Researcher: The target is an HTH araC/xylS-type domain-containing protein from Clostridioides difficile.

Target sequence: MIFLEEWGDAMNIINKIFWQEDRIGMITNNLEADTHSHCMLQMFLGIEENIEIIVNEKLVKCNCIVVDKNISHSFSARKKVYYSAIIEPTSIYAEQLTSKMSDFGYWICDNDGLEKLRQQGTFLIYNSSKEQYLRFMEMLNNYLNIPITLKNYDDRITELLNLLRTCNCDNHTISSFADKVSLSASRLSHLFK

Starting minibinder, 63 residues: MTADLEPGQEVEINLPASPDASEDFSFDFKDLDGNTLTIEGSHVRLSDDPDGPRLRRVRITRR

A model of the two together, with the target as the first chain:
């Protein structure tokens, strides 16, 4: 591939990955997926323009779609920026999204606030700090008309997760980190509910 | 948390897992140059008890 533009120009290829407890999100113009299905919910939101996606062999054109687990789909960015997330199906967030779905196993969302949401999504390309990501999530939840769910972990869980961030760890090493934050297995289980 | 992954890089994320967190998963995405981005999820036990608390470990690899 040959590009003639300067290195200081705007990015032509965008792949930004974000994660949180119940989902992994991407802002990208460069990824595609052949027809597949999987155990996670998947969301697609057009940032630069509306999206086209094939769901159960049907072409869908929309602003935003959420596809249920195990529903076949394929997607191509075609160099237009979109947001996608894979979402833990057992999460409260997934429960809310599933409640909006049709009998066909997807939900096409067309609510107010799309323009501002797209502007914040574009801004994340240039400033992908935690603060800006959380702002995008808040605007996304408002666009989806989904109650904001905030999960505050106990300080000891936060410390454990911080220790694990720098570790390519086996299970034994992770157990020793739990001991370092003075947590029993029973207490960890309770704090993770 | 955010990451920009270049080809050949990976990131590993450990998240709290609810007691009913879903099974292991793996997906691939292709970029327009044919390189692969793989996202895999598994569980990591925090004790020797097979029914004890777990983390959701997510590994994201760009090839």
């Amino acid at each position: 591939m040959i590009f003639l533009e300067e290195w200081g120009d705007a990015m032509n290829i965008i792949n930004k990955i974000f994660w949180q407890e119940d989902r992994i999100g991407m802002i990208t113009n460069n990824l595609e997926a052949d027809t597949h299905s999987h155990c996670m919910l998947q969301m697609f939101l057009g940032i630069e323009e509306n999206i086209e996606i094939i769901v159960n062999e049907k072409l869908v054109k929309c602003n935003c779609i959420v596809v249920d687990k195990n529903i076949s789909h394929s997607f191509s960015a075609r160099k237009k920026v979109y947001y996608s997330a894979i979402i833990e199906p057992t999460s409260i967030y997934a429960e809310q999204l599933t409640s909006k779905m049709s009998d066909f196993g997807y939900w096409i969302c067309d609510n107010d606030g799309l323009e501002k949401l797209r502007q914040q999504g574009t801004f994340l390309i240039y400033n992908s700090s935690k603060e800006q990501y959380l702002r995008f999530m808040e605007m996304l939840n408002n666009y989806l008309n989904i109650p904001i769910t905030l999960k505050n972990y106990d300080d000891r869980i936060t410390e454990l997760l911080n220790l694990l961030r720098t570790c390519n760890c086996d299970n034994h090493t992770i157990s020793s980190f739990a001991d370092k934050v003075s947590l029993s297995a029973s207490r960890l289980s309770h704090l993770f509910k | 948390m955010t990451a920009d992954l270049e080809p050949g890089q990976e990131v590993e994320i450990n998240l709290p897992a609810s007691p009913d967190a879903s099974e292991d998963f793996s997906f691939d995405f292709k970029d327009l140059d044919g390189n692969t981005l793989t996202i895999e999820g598994s569980h990591v036990r925090l004790s020797d008890d097979p029914d004890g608390p777990r983390l959701r470990r997510v590994r994201i690899t760009r090839r």

How does this design sit on the target?

Modeller: All structures and binding effects here are predicted rather than measured. The binder makes contact through its strands and loops. Its M1 and A3 form backbone hydrogen bonds with target W19 and I17, while its K30 and L32 do likewise with target E32 and N30. Binder F25, F27 and F29 cover a surface that includes target L31, H38, C39 and M40. On the binder's second strand, L15 meets target Q20 and E21, and P16 rests against target Y153, L161 and F192. Salt bridges include binder D4 to target K16 and binder R56 to target E88.

Researcher: What happens with L46→Y + R62→S?

Modeller: Computed binding goes down. In a binder loop, L46 lies against target I174 and F192; tyrosine keeps I174 but trades F192 for H172. On the fifth strand, serine loses the arginine's faint contact with target N15. The salt bridge from binder K30 to target D34 also disappears. Either mutation could be responsible.

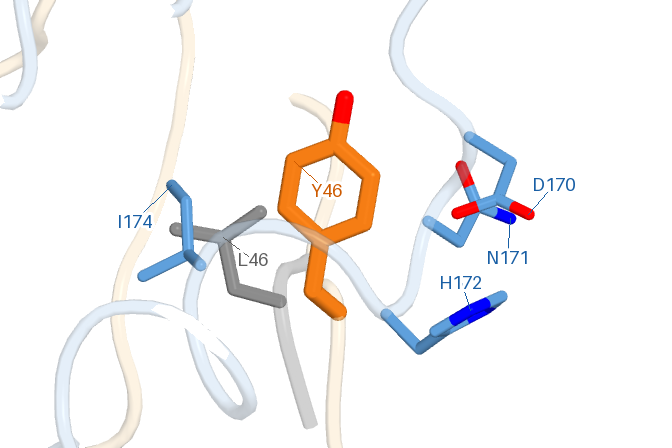
L46→Y near target H172 and I174, with the old binder laid onto the new pose; the old side chain is gray, the new one orange and target residues blue. Here and below, any dashes link polar atoms that lie close in one sampled model; the text follows the consensus of the predictions, so the two can differ.

Researcher: And N14→R + R62→K?

Modeller: The calculation disfavors this variant. Arginine on the second strand keeps the contact with target L164 and adds a hydrogen bond to its backbone, while K62 grazes target N15 as R62 does. Binder L46 also gains contacts, so the interface doesn't explain the decline.

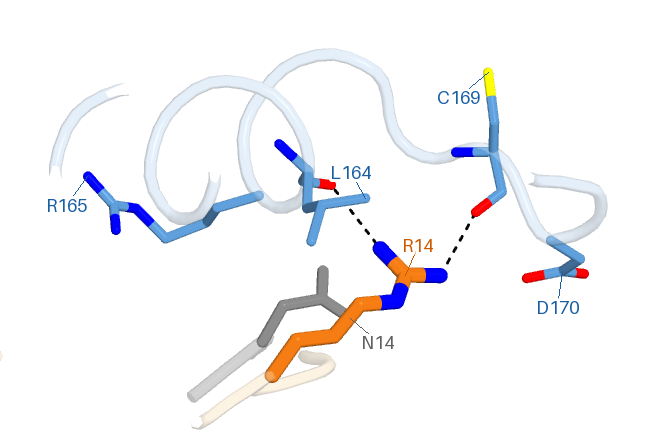
N14→R beside target L164, R165, C169 and D170.

Researcher: How does T2→Y + D33→A fare?

Modeller: Computed binding is about the same, and the starting design stays. Tyrosine on the first strand still touches target F18 and S128, but hydrogen-bonds to K16 in place of the S128 backbone. Binder loop position 33 has no stable contact with either side chain.

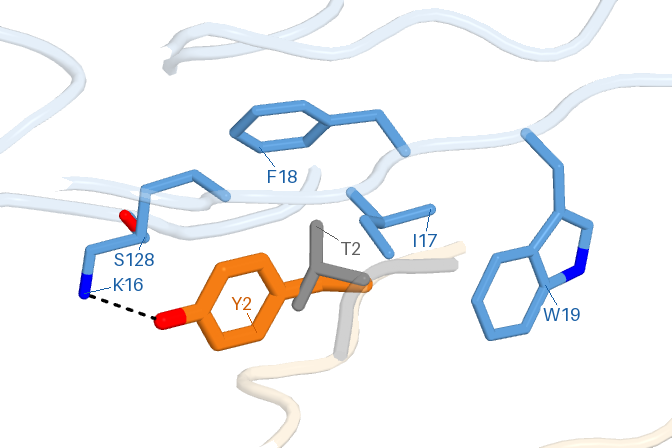
T2→Y with target K16, F18 and S128.

Researcher: What about T2→S + F29→M?

Modeller: It is strongly favored by the calculation and becomes the best design so far. Serine keeps target F18 but lets go of S128. Methionine on the third strand keeps target L31 without the phenylalanine's contacts to M26 and A33. Elsewhere, binder L15, E23 and F27 gain target I24, C39 and H36, respectively. Smaller or more flexible side chains may let the binder settle differently, but neither mutation can be credited alone.

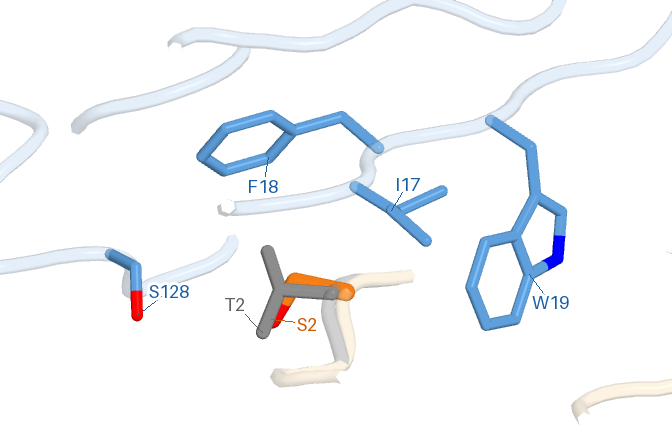
T2→S with target I17, F18, W19 and S128.

Researcher: With those two carried forward, what does P16→L do?

Modeller: Computed binding goes up, so the leucine is kept. It retains the proline's contacts with target E21, Y153, L161 and F192, reaches I157, and forms a backbone hydrogen bond with E21. Unlike proline, leucine has a backbone NH to donate, and its side chain extends farther into this largely hydrophobic patch. Both features plausibly help.

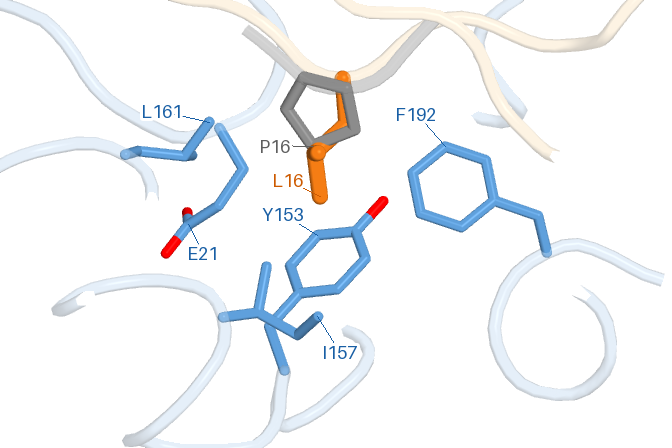
P16→L among target E21, Y153, I157, L161 and F192.

Researcher: And L15→V, next door?

Modeller: That is disfavored by the calculation. Binder L15 spans target E21, D22, R23 and I24, whereas the shorter valine misses R23. Binder L32 also loses a hydrogen bond to target N30. Valine may lack the reach to fit this stretch.

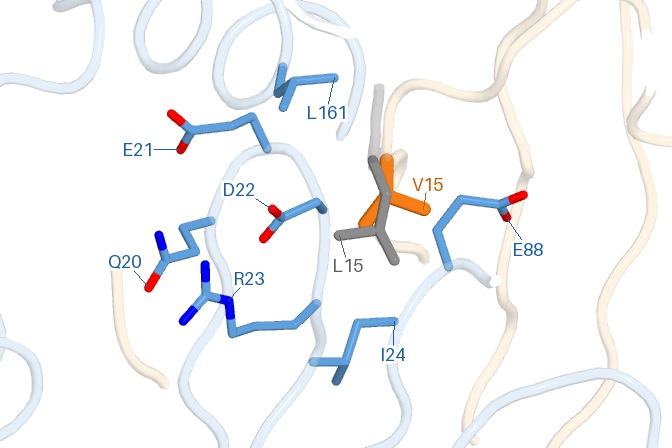
L15→V beside target E21, D22, R23 and I24.

Researcher: What does M1→Q do?

Modeller: It leaves computed binding roughly unchanged. Glutamine gives up the methionine's backbone hydrogen bond and packing with target W19, and neighboring binder residues lose interactions with target K16, I17 and F18. New contacts may compensate: binder L5 and L37 meet target W7, and binder V11 meets target W19.

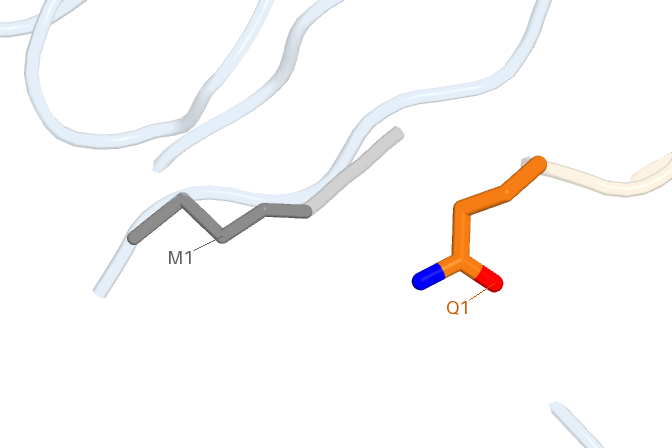
M1→Q, with the old binder laid onto the new pose and no target residue close enough to draw.

Researcher: How about F27→I?

Modeller: The calculation has no clear preference. Isoleucine on the third strand touches target H36 and H38 just as phenylalanine does, suggesting that a hydrophobic side chain can serve here without an aromatic ring.

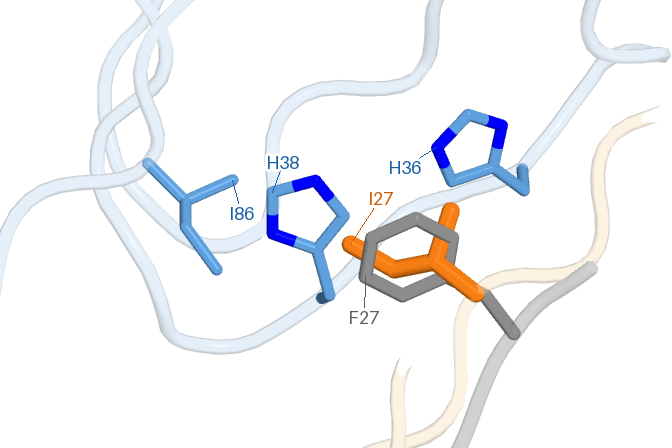
F27→I near target H36, H38 and I86.

Researcher: And D20→L?

Modeller: Computed binding holds about level. This binder loop position only brushes target T90, whether charged or hydrophobic. Binder M29 gains target F75, and binder R56 settles against target M40 and E88, with no evident benefit.

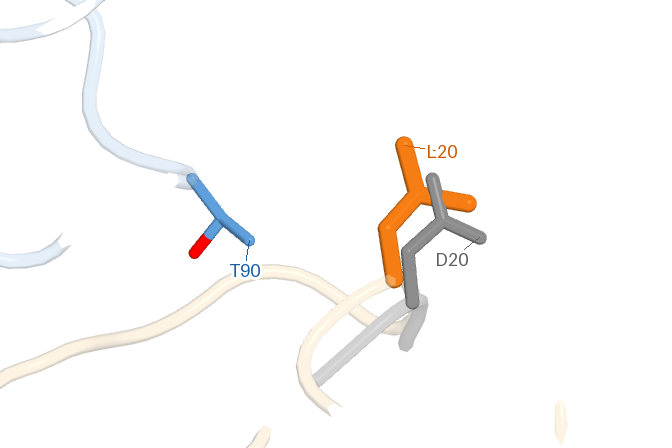
D20→L near target T90.

Researcher: What comes of L15→F + D49→E?

Modeller: Computed binding goes down sharply. Phenylalanine keeps the leucine's partners and extends to target M40 and E88, but binder L16 loses its backbone hydrogen bond with target E21. In the binder loop, D49 hydrogen-bonds to target S189, whereas glutamate only skims that helix. The bulky ring may displace its own strand, though the effects of the two mutations cannot be separated.

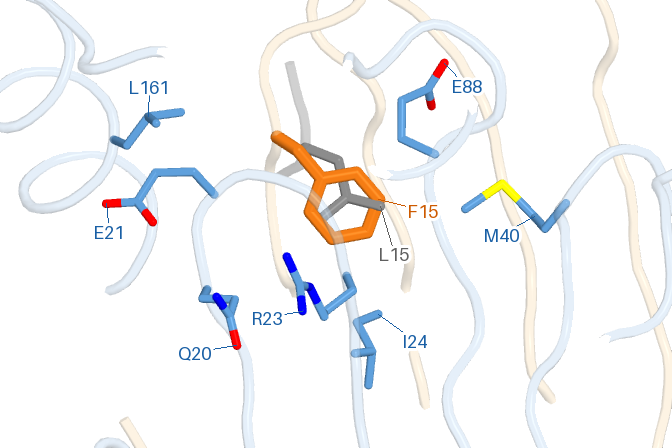
L15→F among target E21, R23, I24, M40 and E88.

Researcher: What about F25→Q?

Modeller: The calculation strongly disfavors it. On the third strand, F25 lies against target C39 and M40; glutamine touches H38 and C39 but leaves M40. Binder L32 and R57 also lose hydrogen bonds to target N30 and C169. A polar amide is probably a poor match for the nonpolar, sulfur-containing side chains that the ring covers.

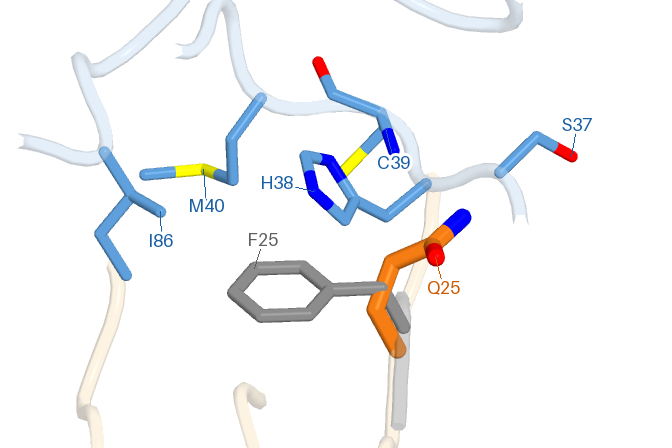
F25→Q beside target H38, C39, M40 and I86.

Researcher: And F25→Y at the same position?

Modeller: Computed binding goes down, though less steeply. Tyrosine preserves the contacts with target C39 and M40, so these offer no explanation. Taken with glutamine, the result suggests that this site accommodates polar groups poorly, even a hydroxyl on the same ring.

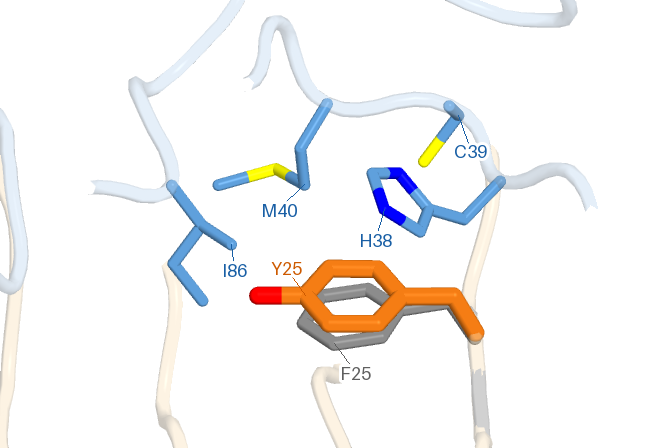
F25→Y beside target H38, C39, M40 and I86.

Researcher: How does D31→N fare?

Modeller: This mutation is disfavored by the calculation. Aspartate on the third strand has only glancing contact with target N30 and L31. Asparagine sits more firmly against N30, but neighboring binder L32 loses a backbone hydrogen bond to that residue. That loss may contribute, although it also occurs with F27→I at no clear cost.

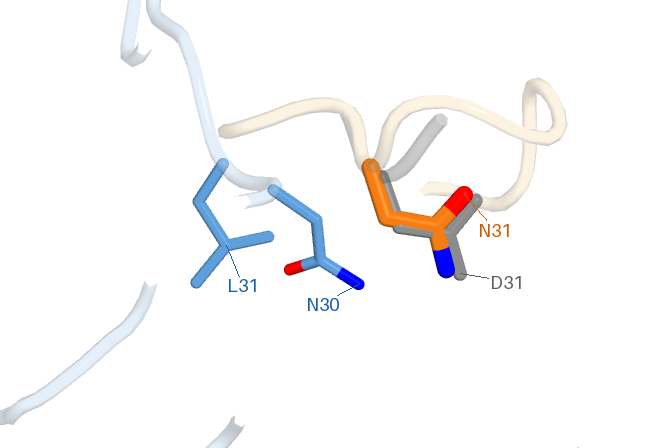
D31→N next to target N30 and L31.

Researcher: What happens with R62→Y?

Modeller: Computed binding goes up, making this the best design so far. Here the arginine has no lasting target contact, while tyrosine hydrogen-bonds to target N15. Binder L5 gains a backbone hydrogen bond with N15 too, and binder A3 and V11 close onto target I17 as binder I60 leaves it. Tyrosine may help secure the binder's first strand along the target strand.

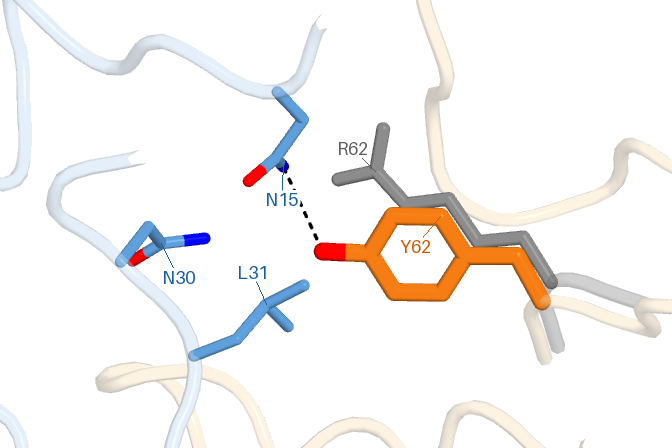
R62→Y with target N15, N30 and L31.

Researcher: With that tyrosine in place, what does L32→E do?

Modeller: There is little change in computed binding. Leucine in this loop touches target N30, A77 and K79 and hydrogen-bonds to N30 through its backbone. Glutamate keeps only K79, forming a salt bridge that may offset the losses.

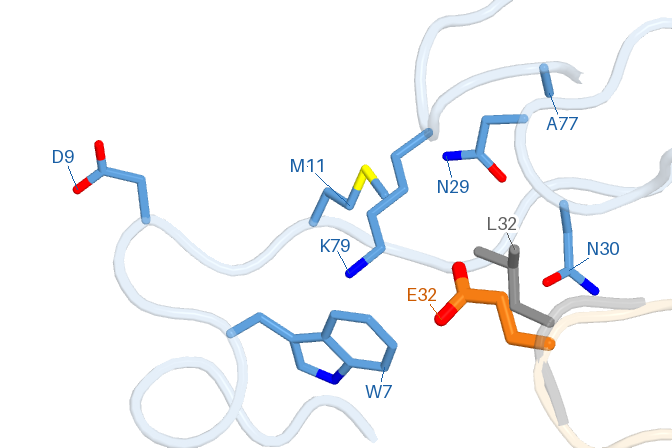
L32→E near target N30, A77 and K79.

Researcher: And N14→F?

Modeller: The calculation neither favors nor disfavors it. Asparagine sits at the fringe of target L161, L164 and R165, and phenylalanine makes fuller contact with the latter two. Binder L55 meanwhile shifts from target L164 to L161, so packing along this helix may simply be redistributed.

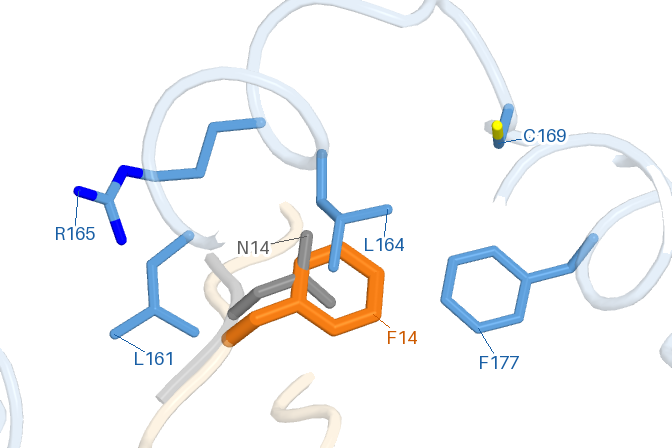
N14→F beside target L161, L164 and R165.

Researcher: Which design is best overall?

Modeller: The one carrying T2→S + P16→L + F29→M + R62→Y. Its computed binding is far above that of the starting design, and its interface is predicted with confidence.

Final sequence: MSADLEPGQEVEINLLASPDASEDFSFDMKDLDGNTLTIEGSHVRLSDDPDGPRLRRVRITYR

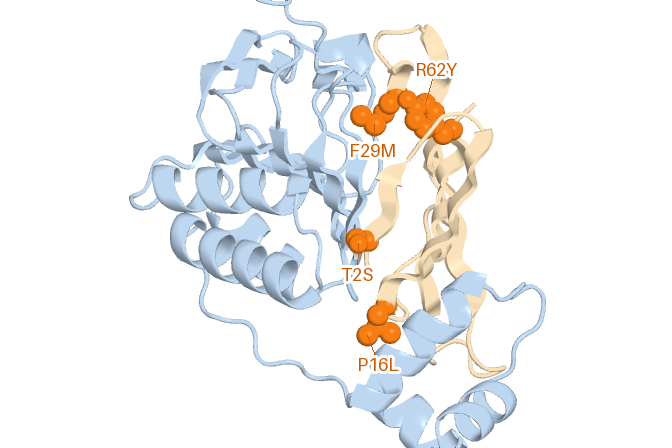
The whole final complex, with the target pale blue, the binder pale orange and side chains that differ from the start as orange spheres.

Researcher: What does this target want from a binder?

Modeller: The predictions favor backbone pairing supported by well-fitted hydrophobic side chains. The binder's opening residues pair with target N15, I17 and W19, with binder Y62 adding a hydrogen bond to N15. Leucine suits binder position 16, where it bonds to the backbone of target E21 and covers L161 and F192. Leucine is also preferred at binder position 15, along target E21 to I24, and phenylalanine at 25, against target C39 and M40. Binder S2 and M29 are favored as a pair, while positions 1, 20, 27 and 32 tolerate the replacements tried, as 14 does phenylalanine.

The predictions argue against polar groups at binder position 25, valine at 15 and asparagine at 31. Extra bulk at 15 is suspect too, though it appears only alongside another mutation. Added contacts alone do not reliably raise computed binding, so each is best weighed against the packing and hydrogen bonds it displaces.